# Nanobody substitutions at an interface with an ABM domain-containing protein

The target was an ABM domain-containing protein: MAVKAYLQVTMVIPEKNRAAAAKVYTDYREPFLKTIPGAETKDLLIRDEDVQVLHGFDSVEHAKAYLDSEMFTQHVFPGLKPTWTADPEVRIYSVN

The starting nanobody (VHH), numbered sequentially along its chain, was: DVQLVESGGGLVQPGGSLRLSCAASGFTISDAVMSWFRQAPGKEREFIGAIRRISGSTYYADSEKGRFTISRDNSKNTLYLQMNSLRPEDTAVYYCAAFRLESGGRLYLKEYWGQGTLVTVSS

Predicted complex (target, then binder):
């Protein structure tokens, strides 16, 4: 399947909390790729200012549906919430 | 401002039924993943289930055994929890939650909680 959409979840995470955030990403990477409809790629992007989980999907519709999913709302989001200092920024792009 | 107000709690006998309501203001509930949680005395808050934004389909915690049903009425901006065959172990404070994407030039993920309504199941 080709990636036709990207979902970016960007979080301001202080250095002291980055290991905990990385563990959530690591624990859910394979389950995401195996079970989430339309999931194609998942990467953890790191810079000094913030951290982003970049998700590749086969469609914008599947990217939107993931944000409603049990995995995101009940496992990923709650696991990451203690690590950030501001509400996450969410962007969805279609691939031209 | 976003506000969630739970109601409908009270004392009920084992085997009874109760319907909880969560009235939302400050946003349209179909724009959020709406959820129910509960917290029994001395325990961590426990997920019960949620209703998806767009499809309106529901999902429930693996431990839920089919006694509880979540629904929403978009015209009243209200979320419901129908509880049947209640047991003493269902005694808890029940919370409504909204998981929203907010826009202020960019989308943000925010989580909002009600203050809870007490359900006591006792013979």
């Amino acid at each position: 399947m080709a990636v036709k959409a990207y979902l970016q979840v960007t979080m301001v995470i202080p250095e002291k909390n980055r290991a905990a955030a990385a563990k959530v990403y690591t624990d859910y990477r394979e389950p995401f790729l195996k079970t989430i409809p339309g999931a194609e790629t998942k990467d953890l992007l790191i810079r000094d200012e913030d951290v982003q989980v970049l998700h590749g999907f086969d469609s914008v519709e599947h990217a939107k549906a993931y944000l409603d999913s049990e995995m995101f709302t009940q496992h990923v989001f709650p696991g990451l919430k203690p690590t950030w200092t501001a509400d996450p920024e969410v962007r969805i792009y279609s691939v031209n | 401002d976003v506000q969630l107000v739970e109601s409908g709690g009270g004392l009920v006998q084992p085997g009874g039924s109760l319907r909880l309501s969560c009235a939302a203001s400050g946003f349209t509930i179909s724009d959020a993943v709406m959820s129910w949680f509960r917290q029994a005395p001395g325990k961590e808050r426990e997920f019960i289930g949620a209703i998806r934004r767009i499809s309106g389909s529901t999902y429930y915690a693996d431990s839920e055994k089919g006694r509880f049903t979540i629904s929403r009425d978009n015209s009243k901006n209200t979320l419901y929890l129908q509880m049947n065959s209640l047991r003493p172990e269902d005694t808890a404070v029940y919370y409504c939650a909204a998981f929203r994407l907010e826009s202020g030039g960019r989308l943000y993920l925010k989580e909002y909680w009600g203050q809870g309504t007490l359900v006591t199941v006792s013979s």

All structures and effects on binding were computed from a model's assessment of the interface, and none was measured.

## Trial 1: V33->E/Y59->F/Y108->F

The V33->E/Y59->F/Y108->F variant was predicted to bind far worse than the parent (the best design so far) and was dropped. In the parent, V33 of CDR1 lay against target D68 and T73, Y59 of CDR2 hydrogen-bonded to target T73 and the D68 backbone, and Y108 of CDR3 rested on target D87 and E89. The variant could not be placed reliably. Both a carboxylate beside D68 and the loss of the Y59 hydroxyl were plausible costs.

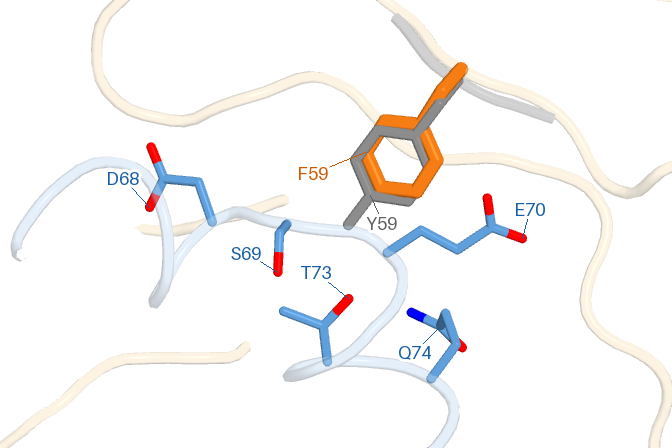
Y59->F overlaid on the parent's pose, with the old side chain in gray, the new one in orange, and target D68, S69, E70, T73 and Q74 in blue. The close-ups each come from a single predicted structure, whose polar contacts are dashed; some don't hold up in repeat predictions, and the text doesn't count them.

## Trial 2: V33->E/R53->K/R106->N

Modelled binding fell sharply after V33->E/R53->K/R106->N, and the parent was retained. R53 of CDR2 had formed a salt bridge with target D68 and a hydrogen bond to the K64 backbone, while R106 of CDR3 had paired with target E89. No dependable pose emerged. Lysine lacks arginine's branched hydrogen-bonding group, asparagine is uncharged and glutamate is negative, so each may have suited these acidic sites less well.

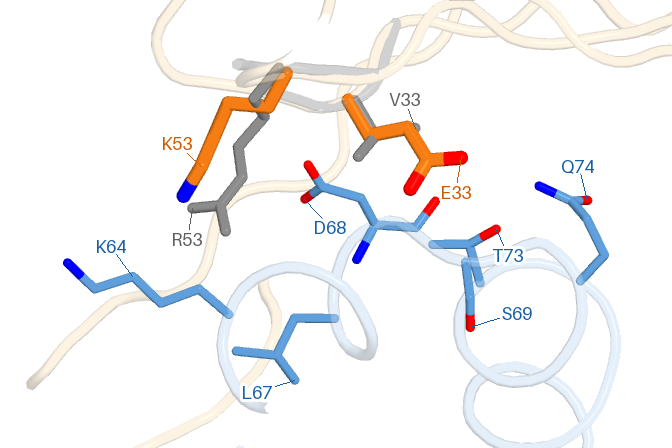
R53->K and V33->E overlaid on the parent's pose near target K64, D68 and T73.

## Trial 3: L101->Q

L101->Q was expected to weaken binding and was not kept. L101 of CDR3 had made a hydrophobic contact with V90 on a target strand. The position of the glutamine variant was uncertain, but this single substitution suggested that a polar amide was a poorer partner for valine than leucine was.

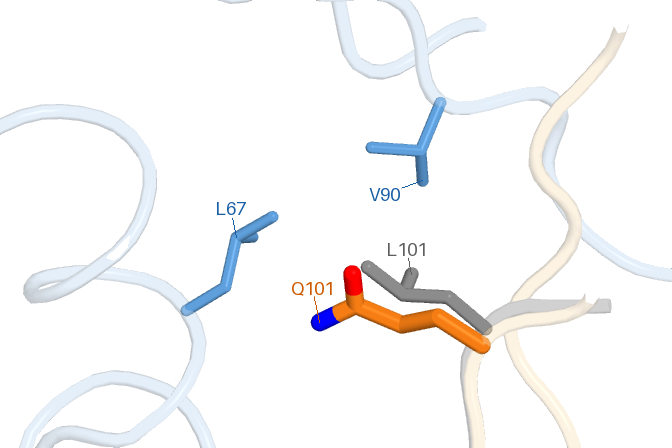
L101->Q with target L67 and V90.

## Trial 4: R53->L/I54->V/Y59->V

R53->L/I54->V/Y59->V yielded a binder predicted to hold the target much less firmly, and it was discarded. In the parent's CDR2, R53 paired with target D68, I54 only grazed that residue, and Y59 lay across target S69 and E70 while hydrogen-bonding to T73. Leucine and valine side chains cannot supply such polar bonds, a likely cost, although the model did not settle on a binding mode.

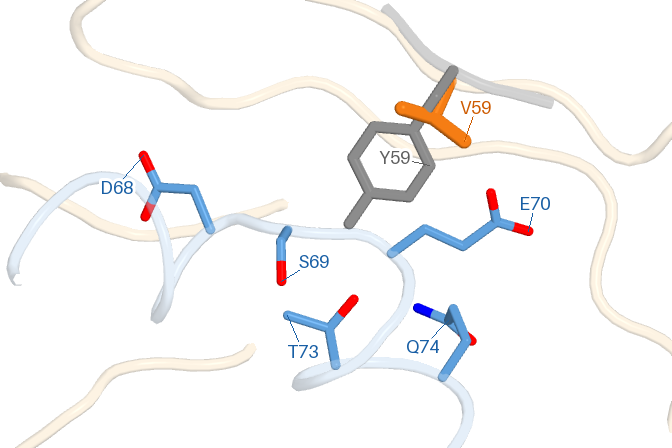
Y59->V overlaid on the parent's pose near target D68, S69, E70 and T73.

## Trial 5: V33->G/L101->M/L109->D

The V33->G/L101->M/L109->D variant was dropped, with far weaker predicted binding. L109 of CDR3 had sat among target F72, F77, P88 and V90, its backbone hydrogen-bonded to that of P88. Aspartate would bring a charge into this hydrophobic patch, glycine would remove the V33 packing on target D68 and T73, and methionine would reshape the L101 contact with V90. The new contacts were unresolved, and the loss could not be assigned to one substitution.

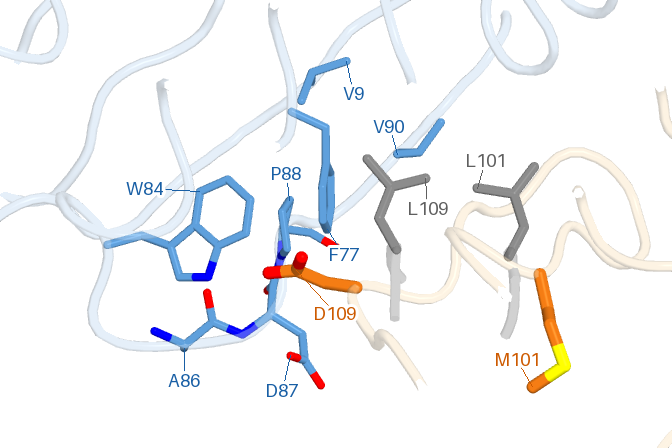
L109->D and L101->M overlaid on the parent's pose near target F77, W84, P88 and V90.

## Trial 6: I54->G/G56->D/G104->P

Computed binding moved steeply downward after I54->G/G56->D/G104->P, so the parent stood. I54 had only brushed target D68, and neither G56 in CDR2 nor G104 in CDR3 had a persistent contact. The contacts therefore did not explain the result, and the variant had no reliable pose. Altered loop shape was one possibility, since glycine permits backbone angles that other residues, especially proline, resist.

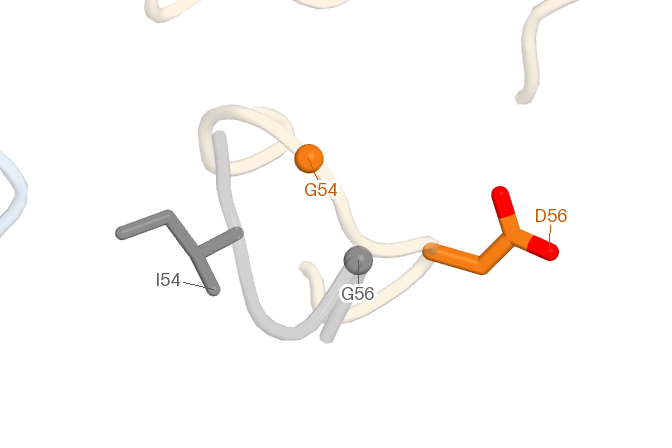
I54->G and G56->D, with no target residue near enough to be drawn.

## Trial 7: R53->K/F99->W/L107->N

R53->K/F99->W/L107->N was expected to weaken binding and was set aside. In the parent, R53 engaged target K64 and D68, F99 of CDR3 pressed against target F72, T73 and F77, and L107 met target V90 through packing and a backbone hydrogen bond. Tryptophan may have crowded the helical surface, or lysine may have replaced arginine imperfectly. The modelled complex was too uncertain to distinguish these explanations.

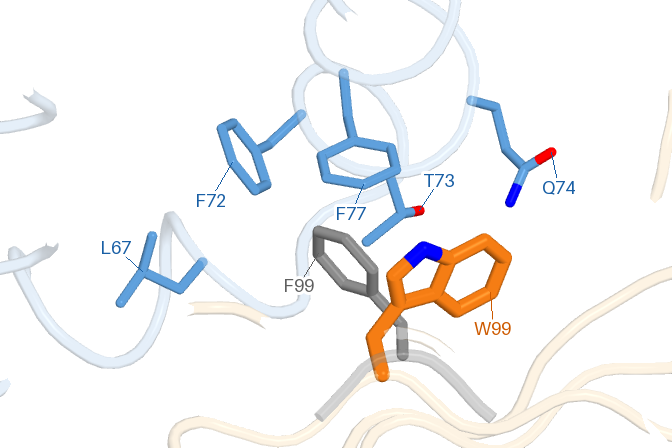
F99->W with target L67, F72, T73, Q74 and F77.

## Trial 8: Y59->K/R106->I/K110->N

Y59->K/R106->I/K110->N gave a binder with a much looser predicted grip, and it was rejected. The substitutions removed the Y59 ring from target S69 and E70, along with the charges by which CDR3 residues R106 and K110 had paired with target E89 and D87, respectively. No trustworthy pose was obtained, but weakening separate parts of the interface together could account for the large loss.

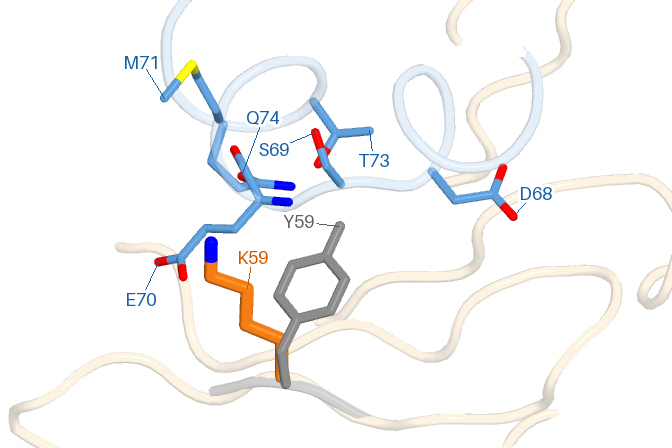
Y59->K overlaid on the parent's pose near target D68, S69, E70 and T73.

## Trial 9: V33->A/Y108->R/L109->D

The V33->A/Y108->R/L109->D variant was predicted to bind far worse and was dropped. Alanine shortened the side chain facing target D68 and T73, and arginine replaced the ring lying on target D87 and E89. As in trial 5, aspartate replaced the leucine that had contacted target F72 and F77, and the complex was poorly defined. The cost of burying a carboxylate made L109->D a reasonable suspect, though it was not tested alone.

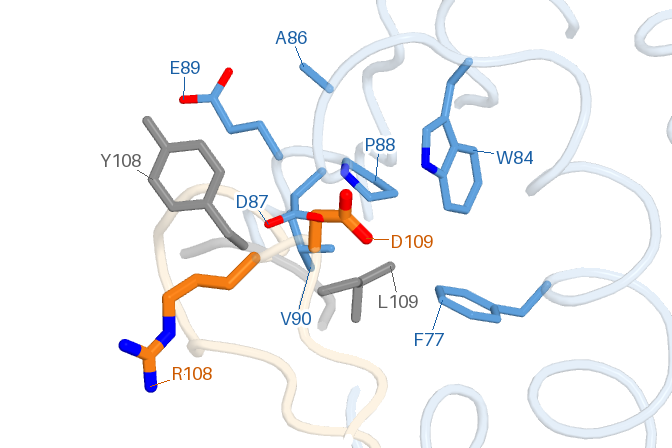
L109->D and Y108->R overlaid on the parent's pose near target F77, D87, P88, E89 and V90.

## Trial 10: V33->N/L109->Y/K110->G

Modelled binding declined greatly after V33->N/L109->Y/K110->G, leaving the parent in place. Asparagine made the side chain facing target D68 and T73 polar, and glycine removed the charge that had paired with target D87. Tyrosine may also have been too bulky for the site that L109 occupied beside target F72 and F77. These were inferences from the parent, as the variant could not be positioned with confidence.

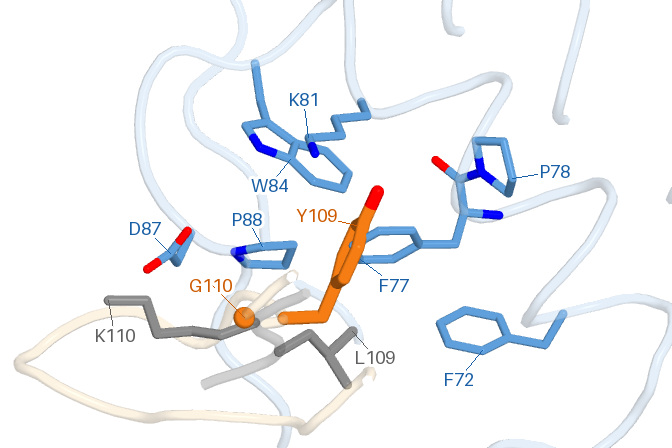
L109->Y and K110->G overlaid on the parent's pose near target F72, F77, D87 and P88.

## Trial 11: R52->H

R52->H was expected to weaken binding severely and was not adopted. R52 of CDR2 had lain against target D68 without a modelled salt bridge, and the histidine variant found no reliable pose. A shorter, mostly neutral side chain may have complemented this acidic region poorly, although the packing contact alone did not explain so large an effect.

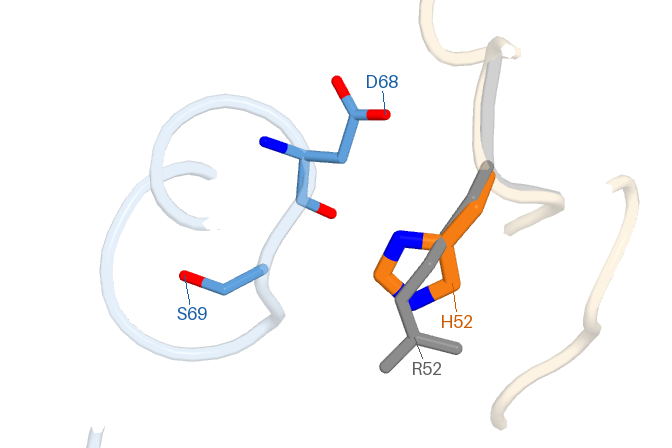
R52->H overlaid on the parent's pose near target D68 and S69.

## Trial 12: F99->I

F99->I yielded a binder predicted to grip the target far more firmly, and it became the parent. Phenylalanine at this CDR3 position had touched target F72, T73 and F77, whereas isoleucine kept only T73 and F77. The gain thus came despite a lost contact. A smaller aliphatic side chain probably fitted the helical surface better, consistent with the decline of the tryptophan-containing variant in trial 7.

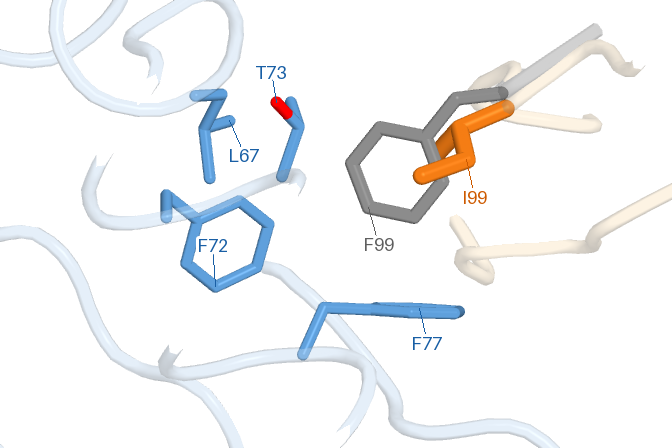
F99->I with target L67, F72, T73 and F77.

## Trial 13: S35->R/L107->N/Y108->R

The S35->R/L107->N/Y108->R variant was predicted to bind better and was carried forward. S35 of CDR1 had scarcely reached target Q74, but the longer R35 hydrogen-bonded to it and to the T73 backbone. In CDR3, R108 preserved the tyrosine's packing on target D87 and E89 while adding a hydrogen bond to the D87 backbone and a salt bridge with E89. N107 kept the backbone bond to target V90 but lost the leucine's packing. Binder R106 and L109 also ceased to pack against target E89 and P88, respectively.

The new polar contacts plausibly outweighed these losses, although no substitution was isolated. L107->N and Y108->R had each appeared in a rejected variant, so a poor combination did not rule out its members.

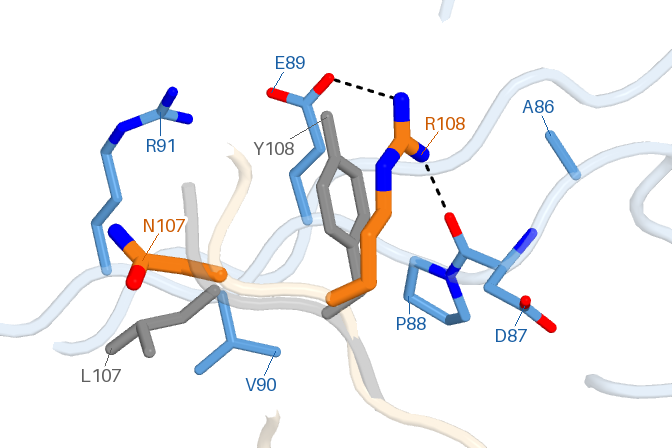
Y108->R and L107->N with target D87, P88, E89, V90 and R91.

## Trial 14: R53->Y

Computed binding moved downward after R53->Y, and arginine was retained. Tyrosine still packed against target D68, and the hydrogen bond from the binder backbone to D68 survived. The salt bridge with D68 and the hydrogen bond to the target K64 backbone disappeared. New packing between binder Y59 and target Q74 apparently did not compensate, suggesting that position 53 depended on arginine's charge and hydrogen-bond donors.

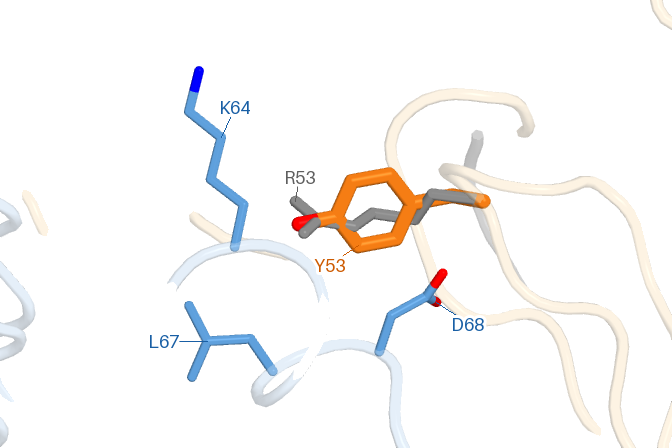
R53->Y with target K64, L67 and D68.

## Trial 15: T28->A/G105->P/N107->D

T28->A/G105->P/N107->D was expected to leave binding about as it was, and the parent was kept. Position 28 in CDR1 and position 105 in CDR3 made no lasting target contact before or after. D107 maintained the bond to target V90, which ran between backbones and required no particular side-chain group. Binder R106 regained its packing against target E89 without evident net benefit.

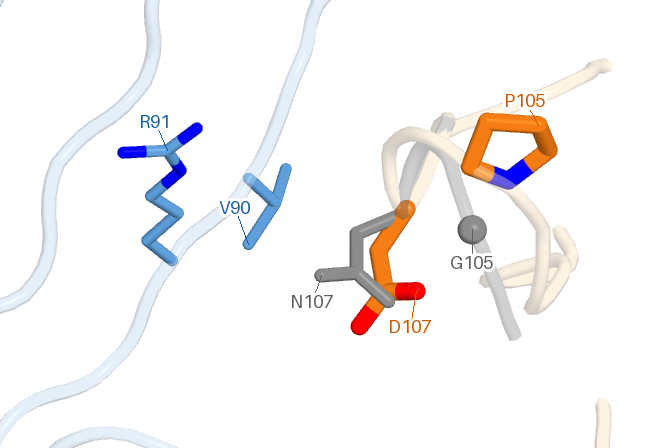
N107->D and G105->P with target V90 and R91.

## Trial 16: R100->V/G105->P/N107->D

R100->V/G105->P/N107->D yielded a binder predicted to hold the target more firmly, and it was kept. As in trial 15, P105 had no stable target contact, D107 kept the backbone bond to target V90, and R106 regained packing against target E89. The comparison pointed to R100->V in this background, although the earlier variant also carried T28->A. Neither arginine nor valine at CDR3 position 100 consistently touched the target, so the contacts did not explain the gain. An effect on loop conformation was possible.

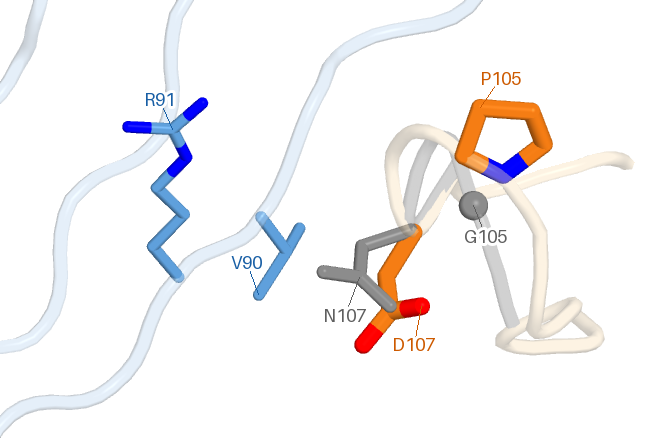
N107->D and G105->P beside target V90 and R91.

## Final design

The trial 16 variant was the best overall, with far stronger predicted binding than the start. It carried S35->R/F99->I/R100->V/G105->P/L107->D/Y108->R.

Its sequence was: DVQLVESGGGLVQPGGSLRLSCAASGFTISDAVMRWFRQAPGKEREFIGAIRRISGSTYYADSEKGRFTISRDNSKNTLYLQMNSLRPEDTAVYYCAAIVLESGPRDRLKEYWGQGTLVTVSS

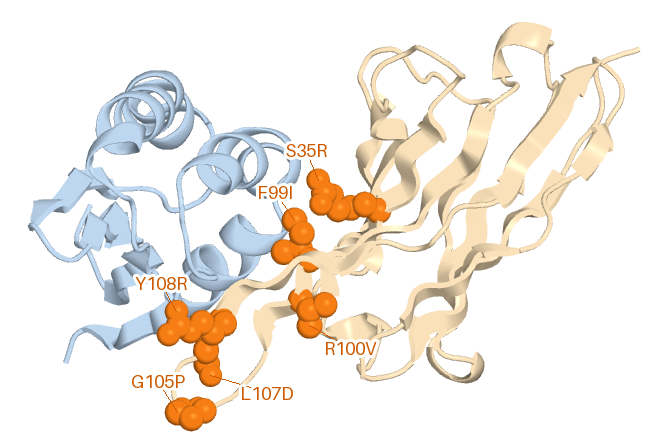
The whole final complex, with the target in pale blue, the binder in pale orange and the side chains that differ from the start as orange spheres.

## What the predictions favored

Against the hydrophobic surface around target F72, F77 and V90, the predictions favored medium-sized aliphatic side chains: I99, L101 and L109 of the binder. Single substitutions supported the choices at 99 and 101, whereas the evidence for L109 came from combinations. Backbone hydrogen bonds from binder positions 107 and 109 to target V90 and P88 also held CDR3 in place, and position 107 tolerated asparagine or aspartate.

Around this surface, the favored side chains were mostly basic or hydrogen-bonding. Binder R52 and R53 faced target D68, R35 reached T73 and Q74, and Y59 bonded to T73, against which the small, nonpolar V33 also packed. Binder R106, R108 and K110 covered target D87 and E89, although of these only R106 kept a salt bridge in the final model. Binder E111 paired with target K81 but was never varied.

The predictions argued against histidine at binder position 52, tyrosine at 53, an aromatic ring at 99 and glutamine at 101. Less directly, they disfavored aspartate or tyrosine at 109, glutamate at 33, replacement of Y59, and removal of the positive charges facing the target's acidic residues.